A protein surface that mixes exposed aromatic rings with charged side chains poses two problems for a binder, which must cover the nonpolar patches while leaving the nearby charges solvated or paired. The site considered here was such a surface, formed by helices and loops of a DUF86 domain-containing protein from Methanobacterium, and the binder was a nanobody. All structures and binding effects described were computed, and none is an experimental result.

Target sequence: MTSNIFLDHILQSIDLIEDYTKDITKEEFLSTGFIHEPVIRRVKIIGESVKNMPCDFKDKYPEIPWETIANVRDVLESGDCDLDVVWETVKDEIPVLKTEILKINEVKITY

Starting nanobody sequence: QVQLVESGGGLVQAGGSLRLSCAASGYISSIYLIGWFRQAPGKEREGVAAMFSDNGVELYADSVKGRFTISRDKGKNTVYLQMDSLKPEDTATYYCAAFVKLSDGTRYNQWGQGTQVTVSS

This is the structural model for those sequences.
């Protein structure tokens, strides 16, 4: 547990996304509702947490692509969900975010 | 090959409960995801719930989350779907399915015969 509740929500959601998508092919993800529905929910939580995080905290870590991650939530909220975009987020963006979040001193403690 | 046999379906009134069982046999060590799909007449088959074999992580469709629970026995040969707070829209044929990955990288899905669940109002 960190002093930043938004980081805690991001880390929990990353862990769940990893659990849900390990050993899953893209074809299985696209075609299987009990896989992609909870993944979509967790990506949205990550984006919401980034959007609601105080700007002064985000300014301390400019190497983290905060705006990119928040924008994925907006795309997913705008109507028809593009499962290819979700998959790309899971495979390309989430690992980068995890790596950068784990460098934050407040995170690497008792977790 | 993996073989799957479902049981536990039946007729129940709305608000009631049923427990489905899926007995797995054959090359069960090659199953990486096992779970339940359902199909109502005239509708597409949809995923309901599943469990990863290695770490037991559970997945649920939004329509059943909080009402259905997937579980397995200690031997991991039988997977259960506990269905509580049943609604008429849960009426369907329920299929057990296993996602299989063989050592040579071959992937396939194995399906059971299905068991009927009917929820009356």

Residues are numbered sequentially along each chain, without an antibody numbering scheme. Each round altered the incumbent, the best design so far, and was compared with it. The starting nanobody could not be placed reliably on the target, so its residues had no assignable contacts.

Round 1 tested A50I, enlarging a small CDR2 side chain into a branched one. The variant came out behind in the prediction. Its placement was also uncertain, leaving no contacts to explain the result.

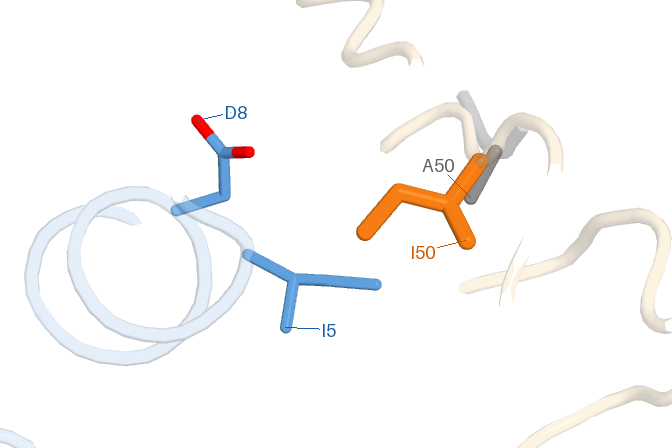
A50I near target I5 and D8, with the old binder laid onto the new pose; in all close-ups the old side chain is gray, the new one orange and the target's residues blue. Dashes in these pictures mark polar contacts in a single prediction; only those that persist from model to model count as bonds in the text.

Round 2 replaced an aliphatic CDR2 residue with an aromatic one, L59F. Predicted binding was weaker, and the ring had no dependable partner on the target.

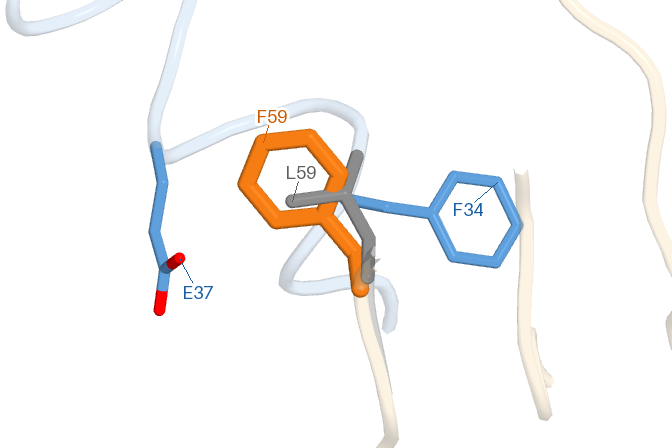
L59F near target F34 and E37, with the old binder laid onto the new pose.

In round 3, F99R exchanged a CDR3 ring for a long cationic side chain. This was predicted to be deleterious, and the binding orientation stayed unresolved.

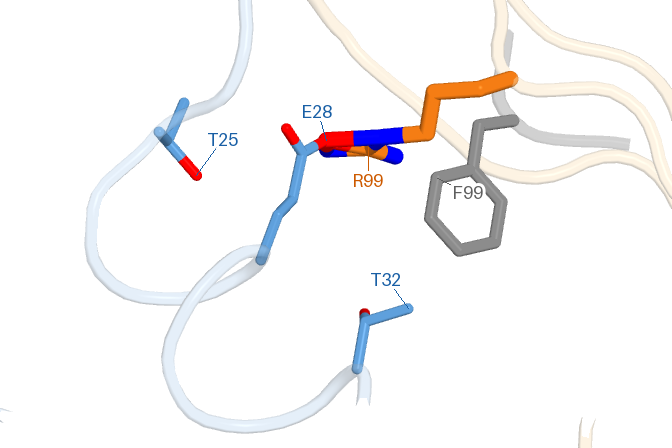
F99R with target T25, E28 and T32.

Round 4 put a small, branched alcohol at the same position, F99T. Predicted affinity decreased, again without a trustworthy model of the complex.

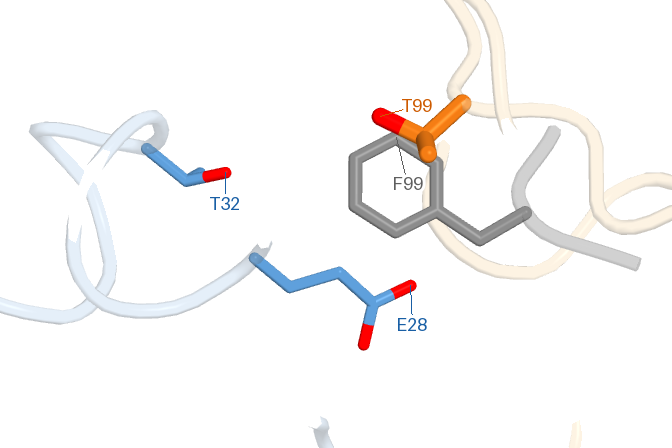
F99T with target E28 and T32.

Round 5 moved to CDR1, where Y32D replaced a phenol with a short carboxylate. The result was a predicted loss, for which the uncertain geometry offered no explanation.

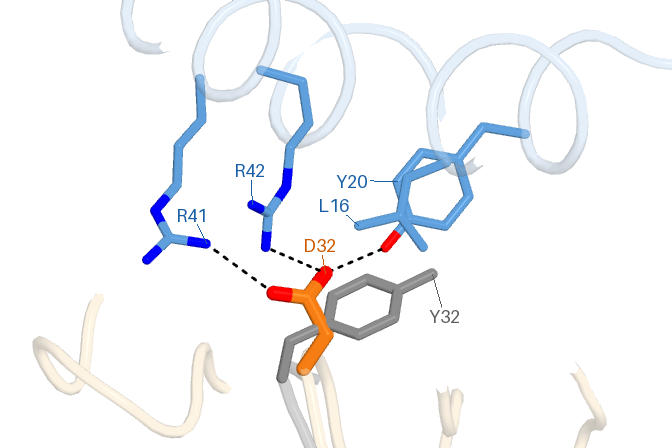
Y32D near target L16, Y20, R41 and R42, with the old binder laid onto the new pose.

Round 6 combined A50I and L59T in CDR2. The pair came out behind in the prediction and did not settle on the target. Since A50I had already been unfavorable alone, little could be concluded about threonine.

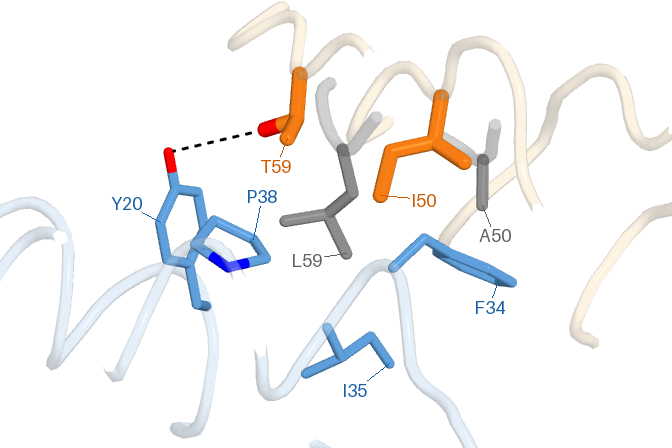
L59T and A50I with target Y20, F34, I35 and P38.

In round 7, R107S shortened a CDR3 side chain and removed its charge. Predicted binding was weaker, and no contacts could be assigned.

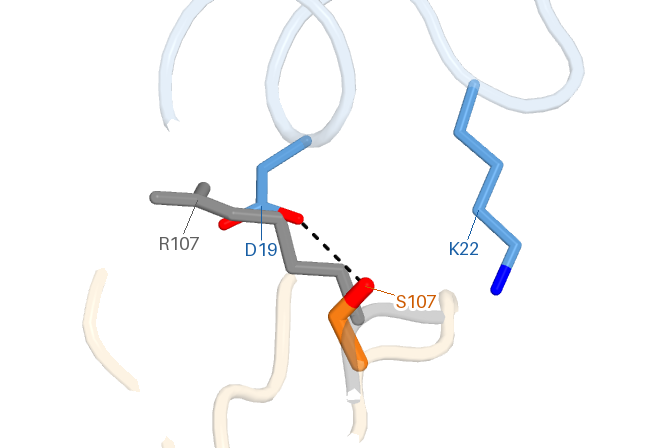
R107S near target D19 and K22, with the old binder laid onto the new pose.

Round 8 trimmed a hydrophobic CDR1 residue by one carbon, L33V. Predicted affinity decreased, with the placement still in doubt.

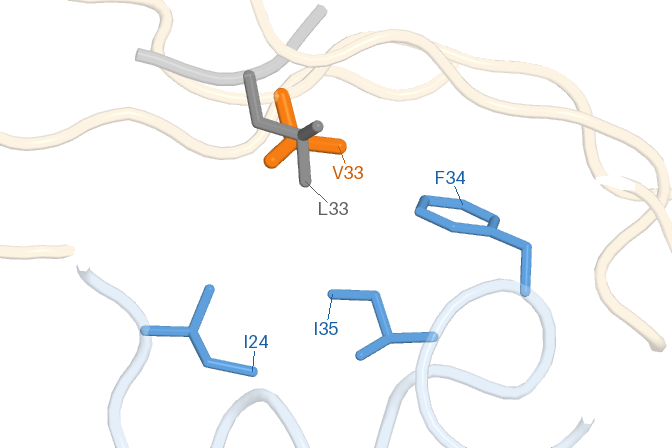
L33V with target I24, F34 and I35.

Round 9 tested F99H, retaining a ring but making it smaller and polar. It was predicted to be deleterious and gave no reliable complex. Arginine, threonine and histidine had thus all fared worse than phenylalanine here.

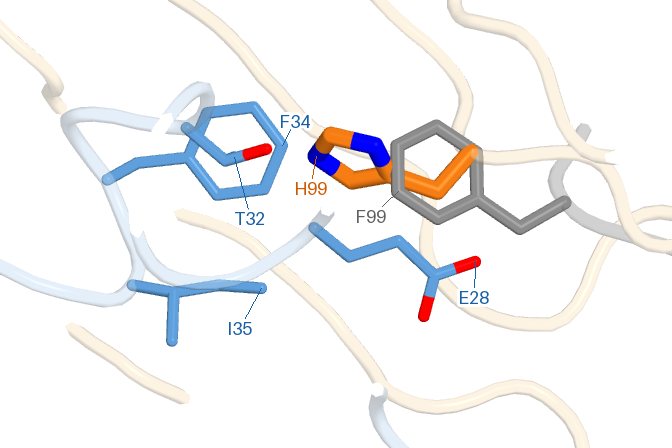
F99H with target E28, T32, F34 and I35.

In round 10, L59S put a small hydroxyl side chain in place of the CDR2 leucine. This was a predicted gain, and the variant became the incumbent. The nanobody now adopted a well-defined position, with S59 resting against target Y20 and hydrogen bonding to the backbone of target F34. Serine probably suited a tight space that offered a polar partner, which neither leucine nor phenylalanine could use.

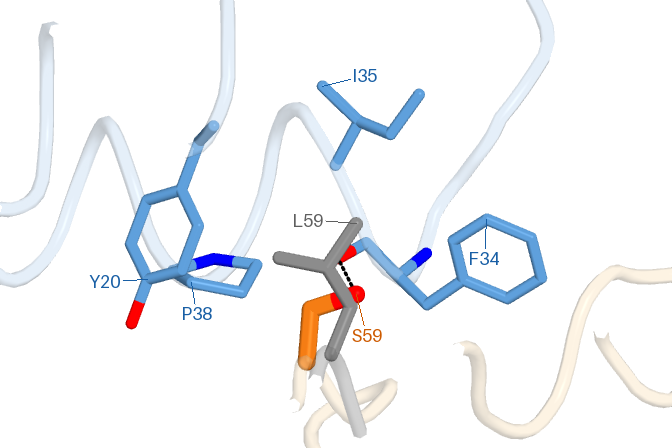
L59S with target Y20, F34, I35 and P38.

Round 11 tested K101Y in CDR3, where the lysine formed a salt bridge with target D23. Predicted binding was much weaker. The complex became uncertain again, plausibly because a bulky, neutral ring could not replace the lysine's pairing with the carboxylate.

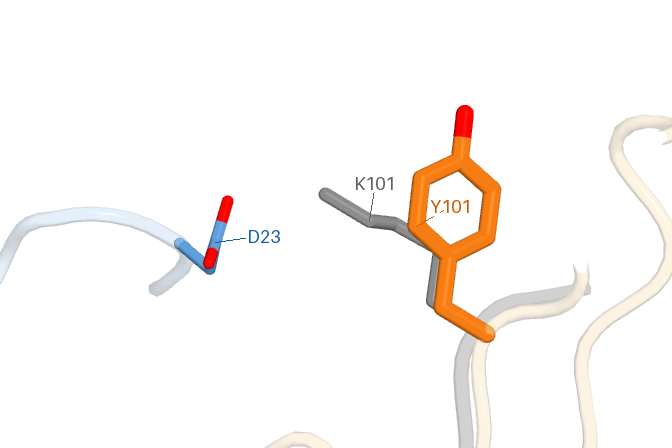
K101Y near target D23, with the variant laid onto the earlier design's pose.

Round 12 combined Y32R and L33M in CDR1. The nanobody's Y32 lay against target D23 and hydrogen bonded to target E28, while its L33 contacted target F34. Together the substitutions produced a large predicted loss, and the defined orientation disappeared. Removing the ring or loosening the leucine's fit could have been responsible, but the two effects were not separated.

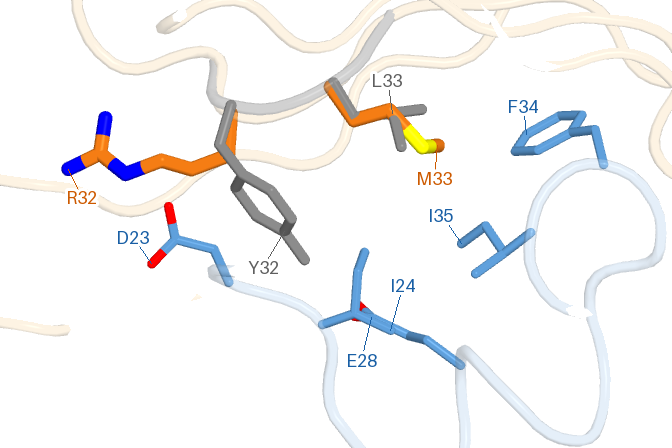
Y32R and L33M near target D23, I24, E28, F34 and I35, with the variant laid onto the earlier design's pose.

In round 13, F52N replaced a CDR2 ring that sat against target Y20 and I24. The variant came out far behind in the prediction and could not be placed with confidence. Asparagine may have surrendered the nonpolar contact while being too short to reach a compensating polar partner.

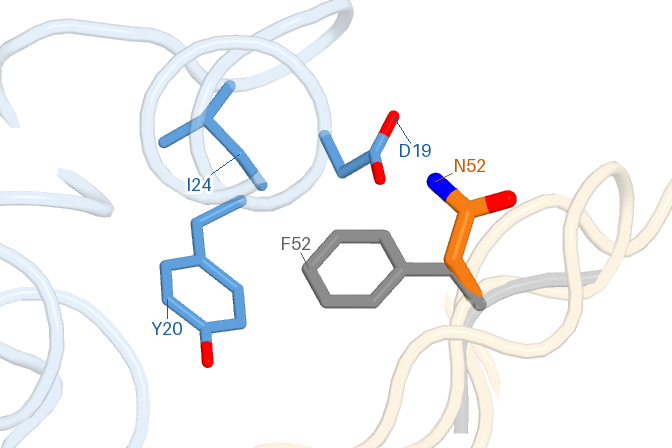
F52N near target D19, Y20 and I24, with the variant laid onto the earlier design's pose.

Round 14 replaced the same ring, with its contacts to target Y20 and I24, by a flexible cation, F52K. Predicted affinity increased, and K52 joined S59 in the incumbent. The lysine hydrogen bonded to the backbone of target D19 and K22. Its length probably let it deliver a donor to carbonyl oxygens beyond the reach of asparagine, more than repaying the loss of the ring.

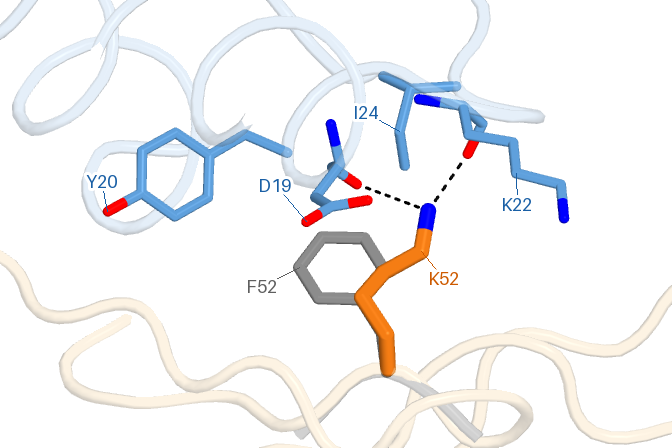
F52K with target D19, Y20, K22 and I24.

Round 15 tested N109I at a CDR3 position with no persistent target contact. The substitution was predicted to be deleterious. Isoleucine made no lasting contact either, so the interface did not account for the difference.

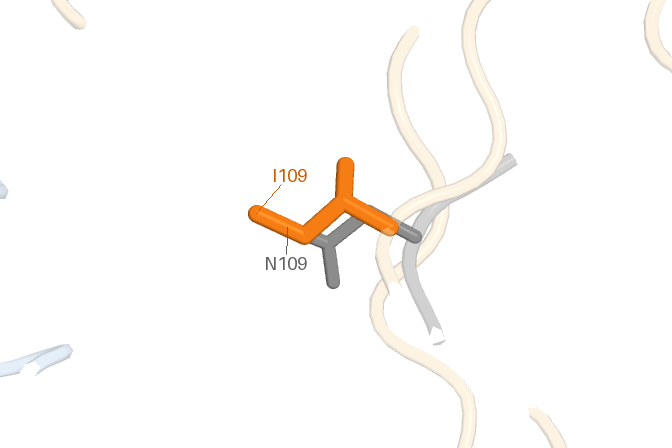
N109I, with no target residue close enough to be drawn.

Round 16 paired Y32F with K52R. The nanobody's Y32 touched target D23 and hydrogen bonded to target E28, and its K52 bonded to the backbone of target D19 and K22. Predicted binding was much stronger, and both substitutions were carried forward. F32 kept the contact with D23 but lost the bond to E28. R52 formed a salt bridge with target D23 and both lay along target K22 and bonded to its backbone, despite their like charges. Elsewhere, the nanobody's G47 gained a backbone-to-backbone hydrogen bond with target F34, and its F99 came to rest on that residue's side chain. The broad guanidinium group may have served backbone and carboxylate together, although neither substitution was tested alone and the credit could not be divided.

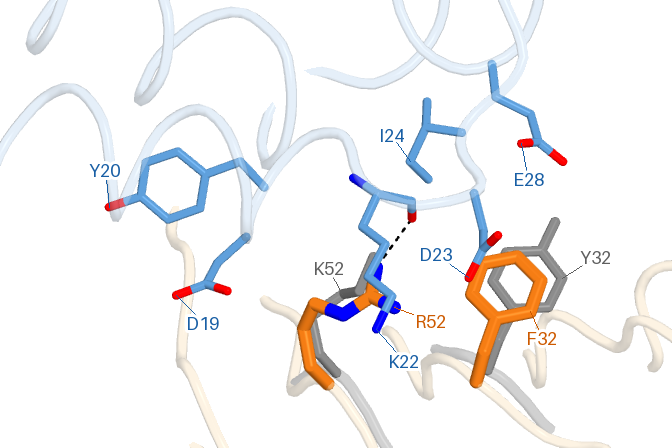
K52R and Y32F with target D19, Y20, K22, D23, I24 and E28.

In round 17, K101R altered the CDR3 lysine paired with target D23 while preserving its charge. Predicted affinity decreased sharply, and the complex lost its definition. Taken with K101Y, this suggested that the position depended on lysine's slender shape as well as its charge, perhaps because larger groups crowded the space around D23.

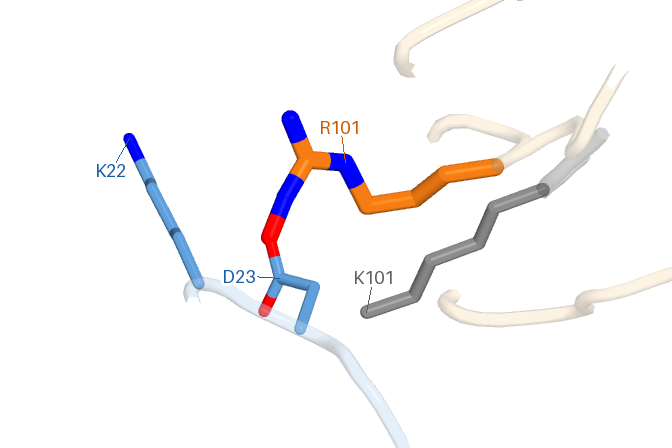
K101R with target K22 and D23.

The best design was therefore the incumbent from round 16, which differed from the start by Y32F, F52R and L59S. It came out far ahead of the starting nanobody in the prediction and had a confidently modelled interface.

Final nanobody sequence: QVQLVESGGGLVQAGGSLRLSCAASGYISSIFLIGWFRQAPGKEREGVAAMRSDNGVESYADSVKGRFTISRDKGKNTVYLQMDSLKPEDTATYYCAAFVKLSDGTRYNQWGQGTQVTVSS

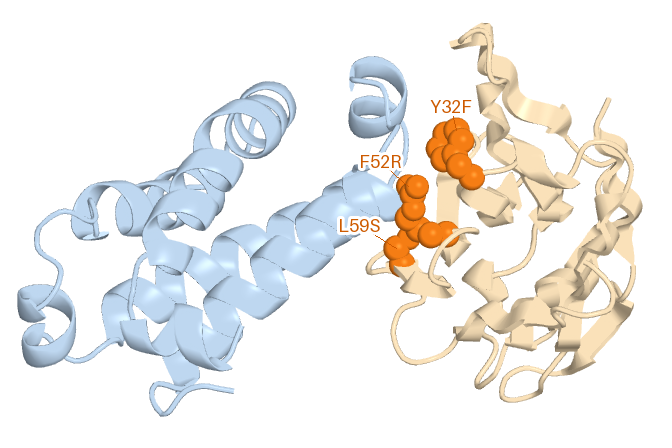
The whole final complex, with the target pale blue, the binder pale orange and the side chains that differ from the start shown as orange spheres.

Overall, the predictions favored a binder that surrounded target F34 with nonpolar side chains, here L33, F37, A50 and F99, and engaged its backbone through G47 and a small hydroxyl residue at position 59. The nanobody's S59 and V57 also covered target Y20. Along the target's acidic edge, they favored long cations: arginine at 52 and lysine specifically at 101 for target D23, and R107 for target E28. A ring at binder position 32 lay against D23, and its hydroxyl was dispensable, at least alongside R52. Further modelled contacts, untested by substitution, joined binder D54 to target K22, binder N55 to target D19 and binder D62 to target R41.

The predictions argued against extra bulk at binder positions 50 and 59, a short polar residue at 52, and tyrosine or arginine at 101. They also disfavored valine at 33, polar replacements at 99, aspartate at 32 and serine at 107, although those comparisons were made before the nanobody had a reliable placement and their structural basis was less certain.